# Designing a minibinder against EthD

The target is EthD, an ethyl tert-butyl ether degradation protein from Chloroflexota; the sequence here may be one domain of it. The site spans a helical stretch, neighbouring strands and the loop between them.

Target sequence: MAKMRILNIVGTDCPENEAKFDKWYNEVHIPLLFKYKGLKKVTRYRLMTASQGQGAKFLAIYEYDDKAAMDAFPNSPEFKAAIDEMNGTWKDNMFQIIWAANYQPIKTWER

Starting binder, 63 residues: MKKKKLTKKEKILERIERARRFFSQIYLFSQGPSDNPSEELKEFLDKKLEKFVKEELKKLLKE

Predicted starting complex, target first:
Amino acid sequence: MAKMRILNIVGTDCPENEAKFDKWYNEVHIPLLFKYKGLKKVTRYRLMTASQGQGAKFLAIYEYDDKAAMDAFPNSPEFKAAIDEMNGTWKDNMFQIIWAANYQPIKTWER
Amino acid sequence: MKKKKLTKKEKILERIERARRFFSQIYLFSQGPSDNPSEELKEFLDKKLEKFVKEELKKLLKE
């Protein structure tokens, strides 16, 4: 029932301009990234609480059907276009990428 | 007195250092987790950073 995908997870923060960052991410960044057909789903989360060591205010979970789709994304024209737009918009007040990781699925349990 | 009022030169250098850090983070977090990192992305980012740095440095020549 549950779709089991490769995850790329990215933690970010922008304390100097959080409202601009959040709006830009939703309205500009994700739509550009989604032009790449290998990207199947993106879910964004805001940090509620954390134990010690959690440094990212925002989390984005990017989902791919397989490793090949994920590995090809950085070479794609869609990724390069998104990076170009991002570098232009944030050239003077850059946000922070705190951590990232790739995960493959093991198993899903649902109620 | 801390660097509350930066000179034009100091502002340009600060922007360059922030850009270096930003591009490094982009590569690290898009390719550092990968066991098959992209040399094309590295070259793409390196060229973008080089262009940005050159454009910032030209501002010092326009006095």
């Amino acid at each position: 029932m549950a779709k089991m995908r490769i995850l790329n997870i990215v933690g970010t923060d922008c304390p100097e301009n959080e409202a601009k960052f959040d709006k830009w991410y939703n309205e500009v960044h994700i739509p550009l990234l989604f032009k790449y057909k290998g990207l199947k789903k993106v879910t964004r989360y805001r940090l509620m609480t954390a134990s010690q060591g959690q440094g990212a205010k925002f989390l984005a979970i990017y989902e791919y059907d397989d490793k090949a789709a994920m590995d090809a994304f950085p070479n794609s024209p869609e990724f390069k276009a998104a990076i170009d737009e991002m570098n232009g918009t944030w050239k003077d007040n850059m946000f922070q990428i705190i951590w990232a990781a790739n995960y493959q699925p093991i198993k899903t349990w649902e109620r | 007195m801390k660097k509350k009022k930066l000179t034009k030169k100091e502002k340009i250098l600060e922007r360059i250092e922030r850009a270096r850090r930003f591009f490094s983070q982009i590569y690290l977090f898009s390719q550092g987790p990968s066991d098959n990192p992209s040399e094309e992305l590295k070259e793409f980012l390196d060229k973008k950073l080089e262009k940005f740095v050159k454009e910032e440095l030209k501002k010092l020549l326009k006095e």

All structures and binding effects described here are computed, not measured. Each candidate makes substitutions in the parent sequence, meaning the best binder so far, and is compared with it. Substitutions carry forward only where stated. Residues belong to the binder unless marked as the target's.

## 1. K48→Q

Does K48→Q, in helix 2, improve predicted binding, or is it a liability?

Result: It improves predicted binding greatly. The starting binder has no reliable placement on the target, whereas Q48 rests against target I83 and hydrogen-bonds to target D84 and N87. An amide can both donate and accept hydrogen bonds, which probably suits this pair better than lysine's amine. This becomes the parent sequence.

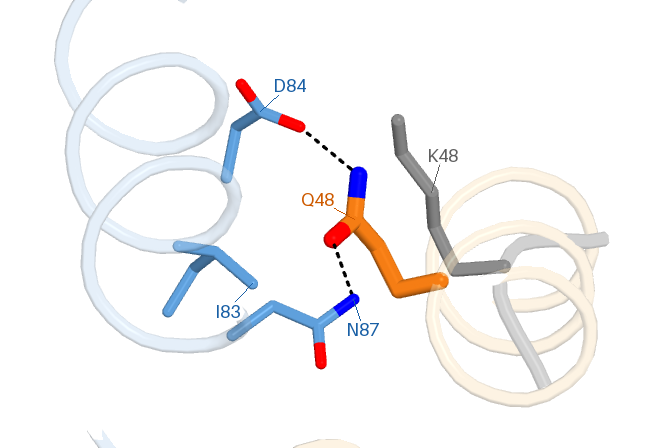
K48→Q beside target I83, D84 and N87, with the old side chain gray, the new one orange and target residues blue. Each close-up shows one of several predicted models, with close polar atoms joined by dashes; the text goes by what most predictions agree on, which may be fewer bonds.

## 2. L41→F/F52→Y

After L41→F/F52→Y, both in helix 2, does modelled binding go down?

Result: Yes, it is predicted to fall. F41 keeps leucine's contacts with target P74 and N75 and adds target F79. Y52 leaves target W90 for target N87 and M94, and hydrogen-bonds to the backbone of target K91. Losing the contact between aromatic rings may matter, but neither substitution is tested alone.

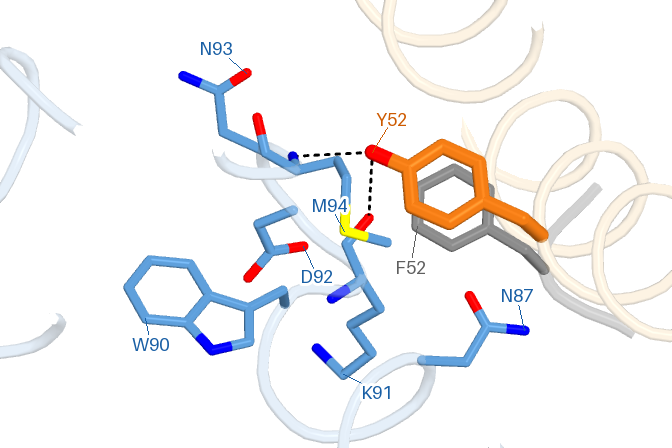
F52→Y near target N87, W90, K91 and M94.

## 3. E55→N

Is predicted binding preserved, improved or reduced following E55→N in helix 2?

Result: Preserved, roughly, in the prediction. Neither glutamate nor asparagine touches the target steadily, so removing this charge appears to matter little here. The parent sequence stays.

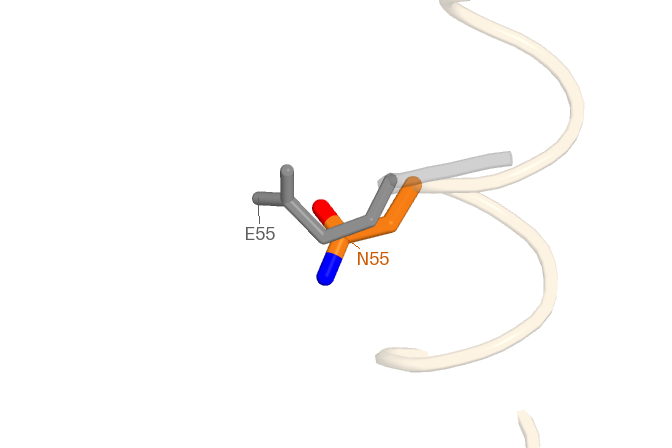
E55→N, with no target residue close enough to draw.

## 4. R15→Y/F22→M/F23→Y/Q25→M

Gain, loss or no change from R15→Y/F22→M/F23→Y/Q25→M in helix 1?

Result: A large predicted loss, with no dependable docking. In the parent sequence, R15 and Q25 hydrogen-bond to the target backbone at K91 and I97, F22 nestles among target M86, W90, F95 and I97, and F23 meets target N87. Polar and hydrophobic contacts change together, so no single substitution can be blamed.

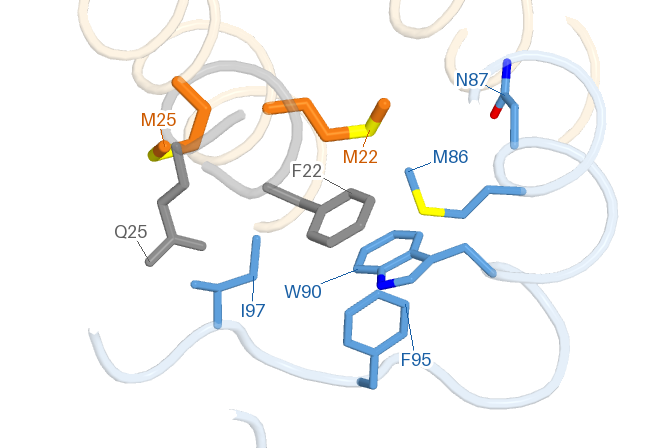
F22→M/Q25→M laid onto the parent's pose, near target M86, W90, F95 and I97.

## 5. P33→W/L41→T/F44→I/F52→I

Does P33→W/L41→T/F44→I/F52→I help modelled binding, or is it a liability?

Result: It is a severe predicted liability, leaving the binder's position uncertain. Loop residue P33 originally touches target K67. Along helix 2, L41 covers target P74, F44 target K80 and I83, and F52 target W90 and K91. Shrinking three hydrophobic side chains plausibly weakens this face, while replacing proline may loosen the loop.

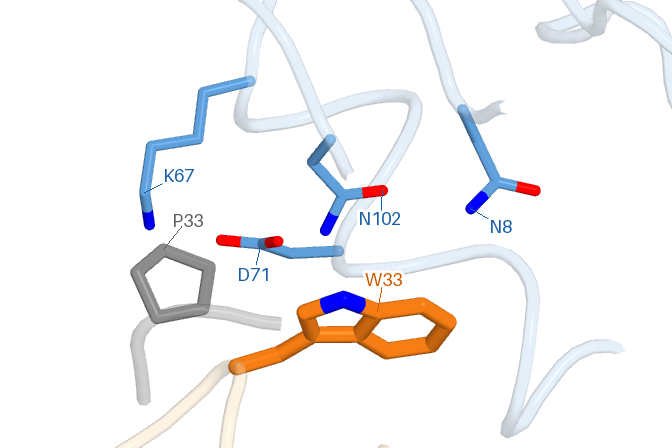
P33→W laid onto the parent's pose, near target N8, K67, D71 and N102.

## 6. F29→I/S30→F

Does predicted binding drop after F29→I/S30→F in helix 1?

Result: No, it is predicted to rise instead. Serine reaches only target P74, whereas F30 also meets target F73 and F79, a natural setting for a nonpolar ring. I29 gives up target I97, keeps target A100 and adds a backbone hydrogen bond to target N102. Either substitution may contribute, and both enter the parent sequence.

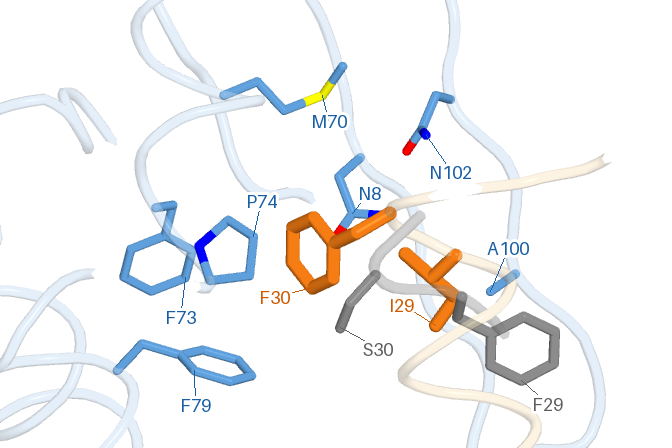
F29→I/S30→F with target F73, P74, F79, A100 and N102.

## 7. K58→E

Following K58→E in helix 2, is computed binding preserved, improved or reduced?

Result: Computed binding is essentially preserved. Position 58 has no lasting target contact with either charge. A salt bridge appears between E55 and target K91 without evident benefit, and the substitution is not kept.

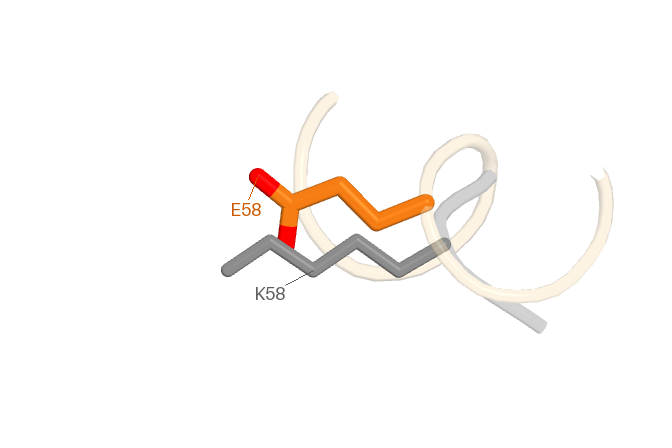
K58→E, with no target residue within drawing distance.

## 8. F22→Q/F23→N/F44→Y/K51→W

Gain, loss or no change from F22→Q/F23→N/F44→Y/K51→W, across both helices?

Result: A large predicted loss, and no convincing complex. F22 and F23 both lie against target M86 and W90 in the parent sequence, a greasy surface that amides probably suit poorly. The candidate also adds a hydroxyl to the ring facing target F79, K80 and I83, and removes K51's salt bridge to target D84.

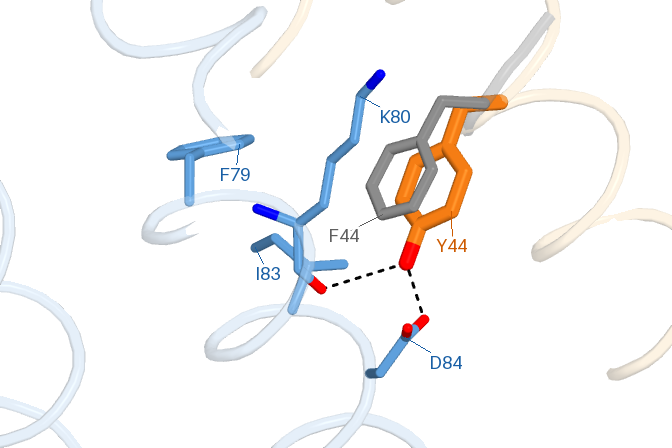
F44→Y beside target F79, K80, I83 and D84.

## 9. D35→E

Does D35→E, early in helix 2, improve predicted binding or harm it?

Result: Neither; it is about neutral in the prediction. The charge is unchanged, and neither side chain engages the target consistently. The parent sequence keeps D35.

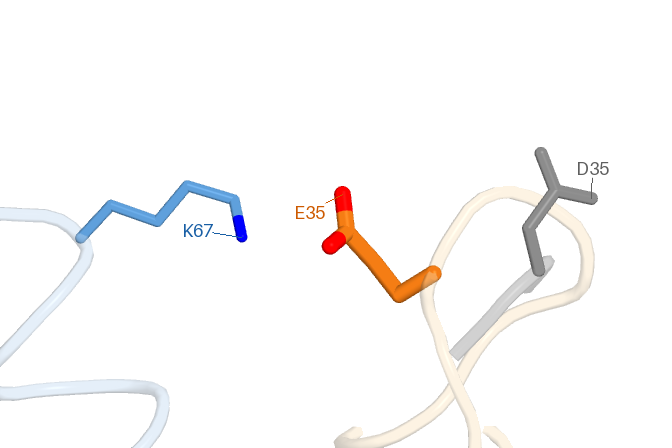
D35→E near target K67, with the old binder laid onto the new pose.

## 10. F52→W

After F52→W in helix 2, does modelled binding weaken?

Result: Yes, it is predicted to weaken. F52 sits against target W90 and M94. Tryptophan instead meets the more polar target N87, K91 and N93 and hydrogen-bonds to the backbone of target W90. R15 and R18 also lose their packing against target M94, suggesting that the larger ring disturbs the fit around this loop.

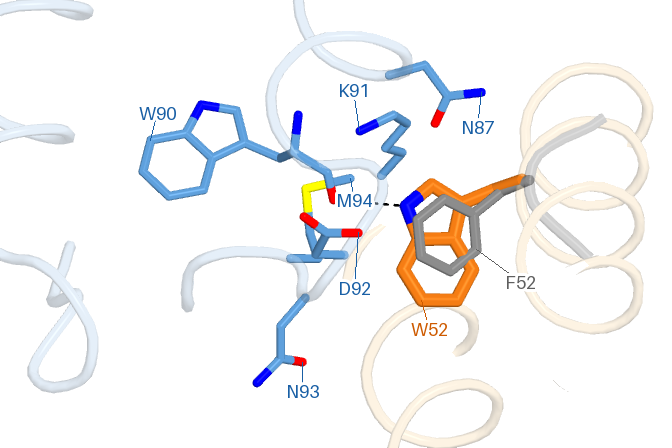
F52→W among target N87, W90, K91, N93 and M94.

## 11. A19→S

Is predicted binding preserved, improved or reduced by A19→S in helix 1?

Result: Reduced, by prediction. Alanine's methyl group touches target W90, while serine makes no stable contact, and F22 loses that tryptophan too. Even a small hydroxyl seems unwelcome at this nonpolar spot, despite a new salt bridge from K59 to target D92.

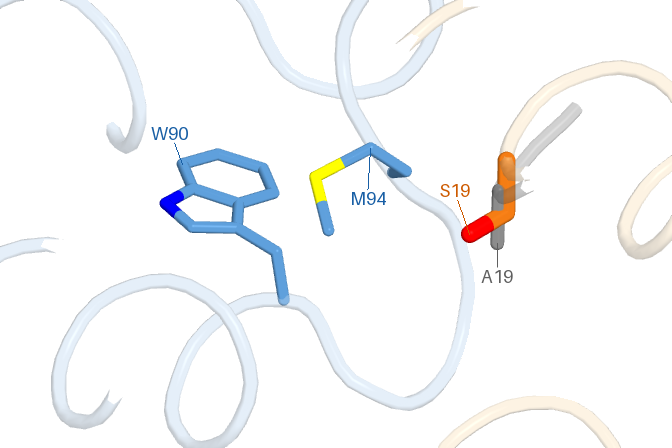
A19→S beside target W90 and M94.

## 12. I12→F/Q48→K

Gain, loss or no change from I12→F/Q48→K, one in each helix?

Result: A large predicted loss. Position 12 has no steady target contact either way. K48 forms a salt bridge with target D84 but gives up glutamine's contacts with target I83 and N87. Since candidate 1 isolates the reverse substitution, position 48 is the likelier cause: a charge pair need not replace several hydrogen bonds.

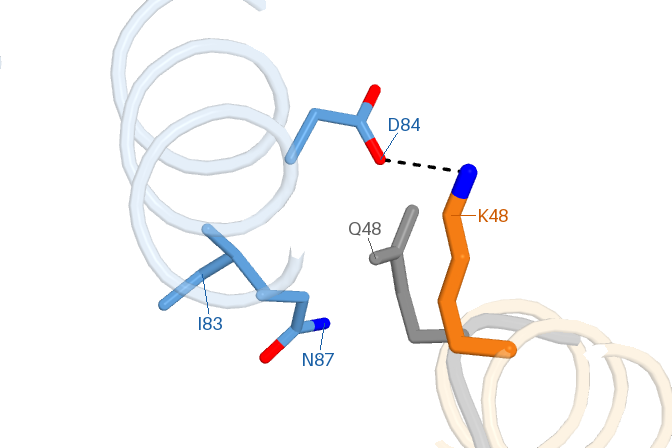
Q48→K with target I83, D84 and N87.

## 13. R15→Q/F30→Y/F44→T/K51→R

Is R15→Q/F30→Y/F44→T/K51→R, spanning both helices, an improvement or a liability?

Result: It is a major predicted liability, with no trustworthy bound arrangement. In the parent sequence, F30 and F44 share target F79, so adding a hydroxyl to one ring and deleting the other may spoil that cluster. R15's contacts with target K91 and M94 and K51's bridge to target D84 are also at stake, leaving the cause unresolved.

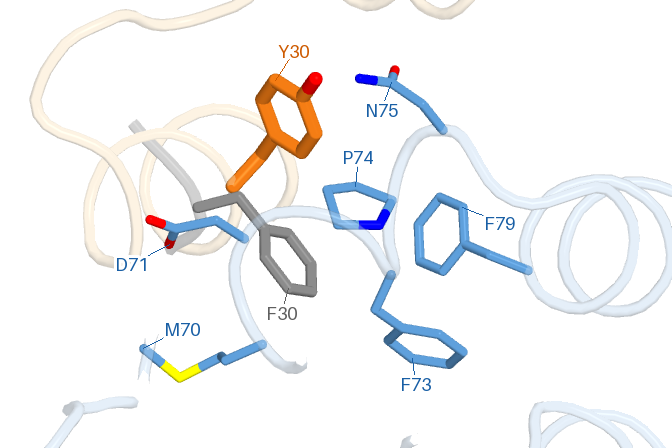
F30→Y laid onto the parent's pose, near target F73, P74 and F79.

## 14. R18→F/Q25→K/I26→V/F52→M

Does computed binding fall after R18→F/Q25→K/I26→V/F52→M, mostly in helix 1?

Result: Yes, it is predicted to fall sharply. F18 lies along target M94, F95 and Q96 but cannot keep arginine's salt bridge to target E16. K25 preserves glutamine's contacts with target I97, which the shorter V26 only grazes, and M52 loses target W90. Several losses probably add up.

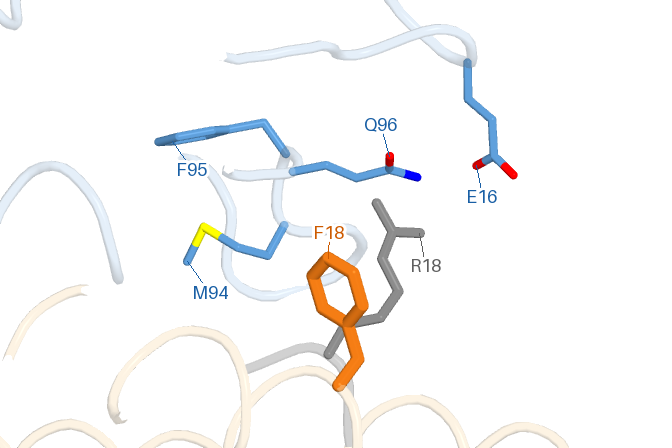
R18→F near target E16, M94, F95 and Q96.

## 15. F23→Y/I29→Y/F30→Y/Q48→R

Is modelled binding preserved, improved or reduced following F23→Y/I29→Y/F30→Y/Q48→R?

Result: Modelled binding is greatly reduced, and the binder shifts. In helix 1, Y23 trades target M86 and W90 for target N87, Y29 spreads along the target strand from I97 to A100, and Y30 loses target F73 and P74. In helix 2, R48 pairs with target D84 but loses target I83 and N87. The added strand contact apparently cannot compensate.

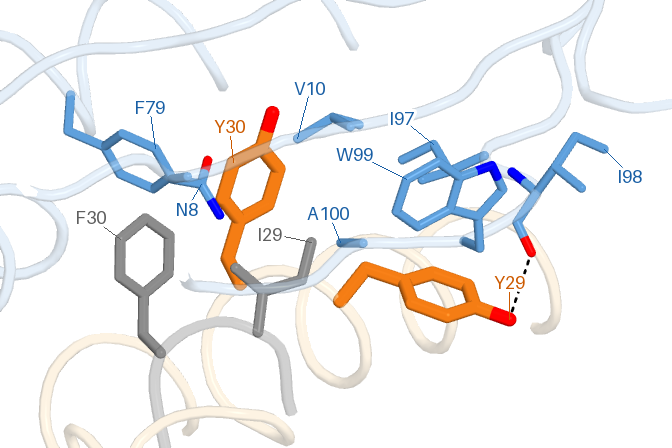
I29→Y/F30→Y with target V10, F79 and I97 through A100.

## 16. R18→F/F22→I

Gain, loss or no change from R18→F/F22→I in helix 1?

Result: A predicted loss. F18 again forfeits the salt bridge to target E16 and the hydrogen bond to the backbone of target M94. I22 retains target F95 and I97 but no longer reaches target M86 or W90. Either the missing charge or the shorter, branched side chain could be responsible.

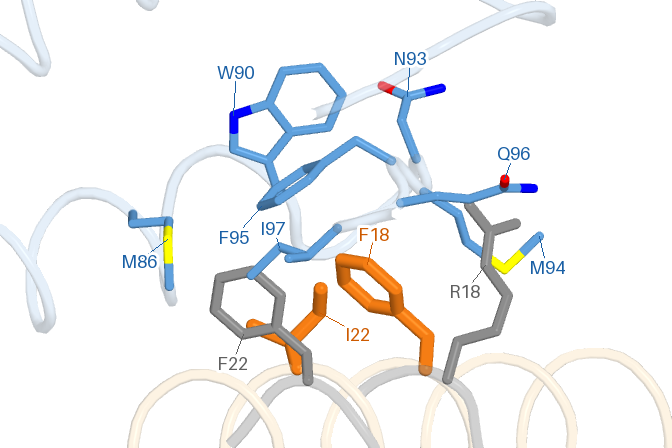
R18→F/F22→I near target M86, W90, M94, F95 and I97.

## 17. R18→P

Does R18→P, within helix 1, improve predicted binding, or is it a liability?

Result: It is a serious predicted liability. Arginine's contacts with target E16 and M94 vanish, and A19 and F22 both lose target W90. Proline lacks the backbone hydrogen that a helix needs, so it may also distort the surrounding binding face.

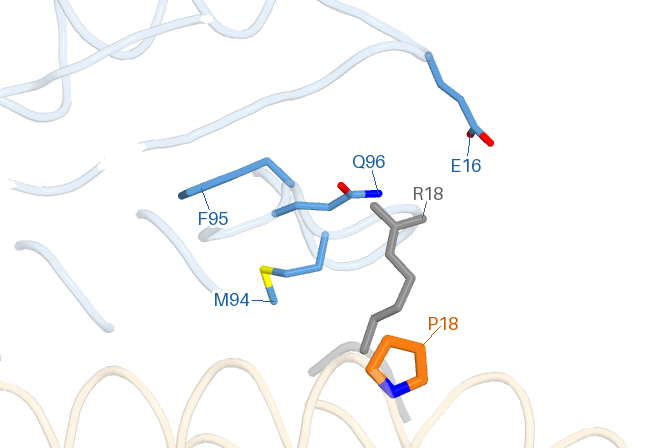
R18→P beside target E16, M94, F95 and Q96.

## 18. F22→M/S24→A/P37→E/E55→N

After F22→M/S24→A/P37→E/E55→N, across both helices, does modelled binding go down?

Result: No, it is predicted to go up. Flexible M22 keeps target M86, F95 and I97 and exchanges target W90 for M94. Two previously unengaged positions join in: E37 makes a backbone hydrogen bond to target N75, and N55 bonds to target D92 and the backbone of target K91. A24, like serine, makes no steady contact but may stabilise its helix.

None earns the credit alone: E55→N by itself is neutral in candidate 3, and F22→M also appears in the much poorer candidate 4. All four are kept.

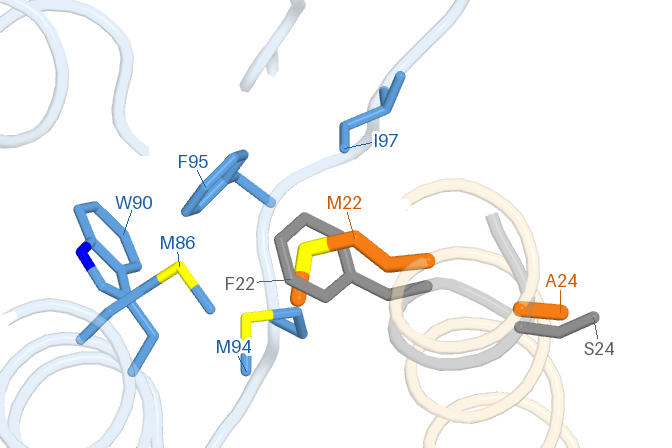
F22→M/S24→A with target M86, W90, M94, F95 and I97.

## The resulting design

Candidate 18 is the best overall, with a confidently modelled interface and far better predicted binding than the start. It carries F22→M/S24→A/F29→I/S30→F/P37→E/K48→Q/E55→N.

Final sequence: MKKKKLTKKEKILERIERARRMFAQIYLIFQGPSDNESEELKEFLDKQLEKFVKNELKKLLKE

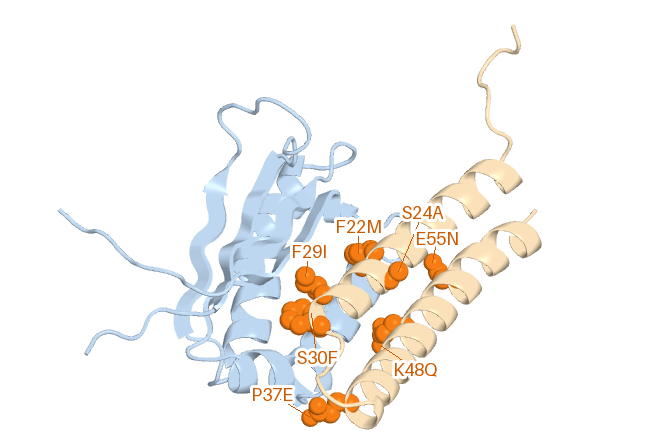
The final complex, with the target pale blue, the binder pale orange and side chains that differ from the start as orange spheres.

## What this target wants

The predictions most clearly favor glutamine at binder position 48, hydrogen-bonding to target D84 and N87. They also favor hydrophobic coverage of two patches: M22 and I26 around target I97, and F30, L41 and F44 across target F73, P74, F79 and I83. Around these, R18 pairs with target E16, K51 with target D84, and Q25 bonds to the target backbone. Much of this support comes from grouped substitutions, so individual roles remain inferred.

Single substitutions favor alanine over serine at 19 and phenylalanine over tryptophan at 52. The predictions argue against a positive charge at 48, proline at 18 and, more tentatively, shrinking several hydrophobic contact residues at once or making them polar.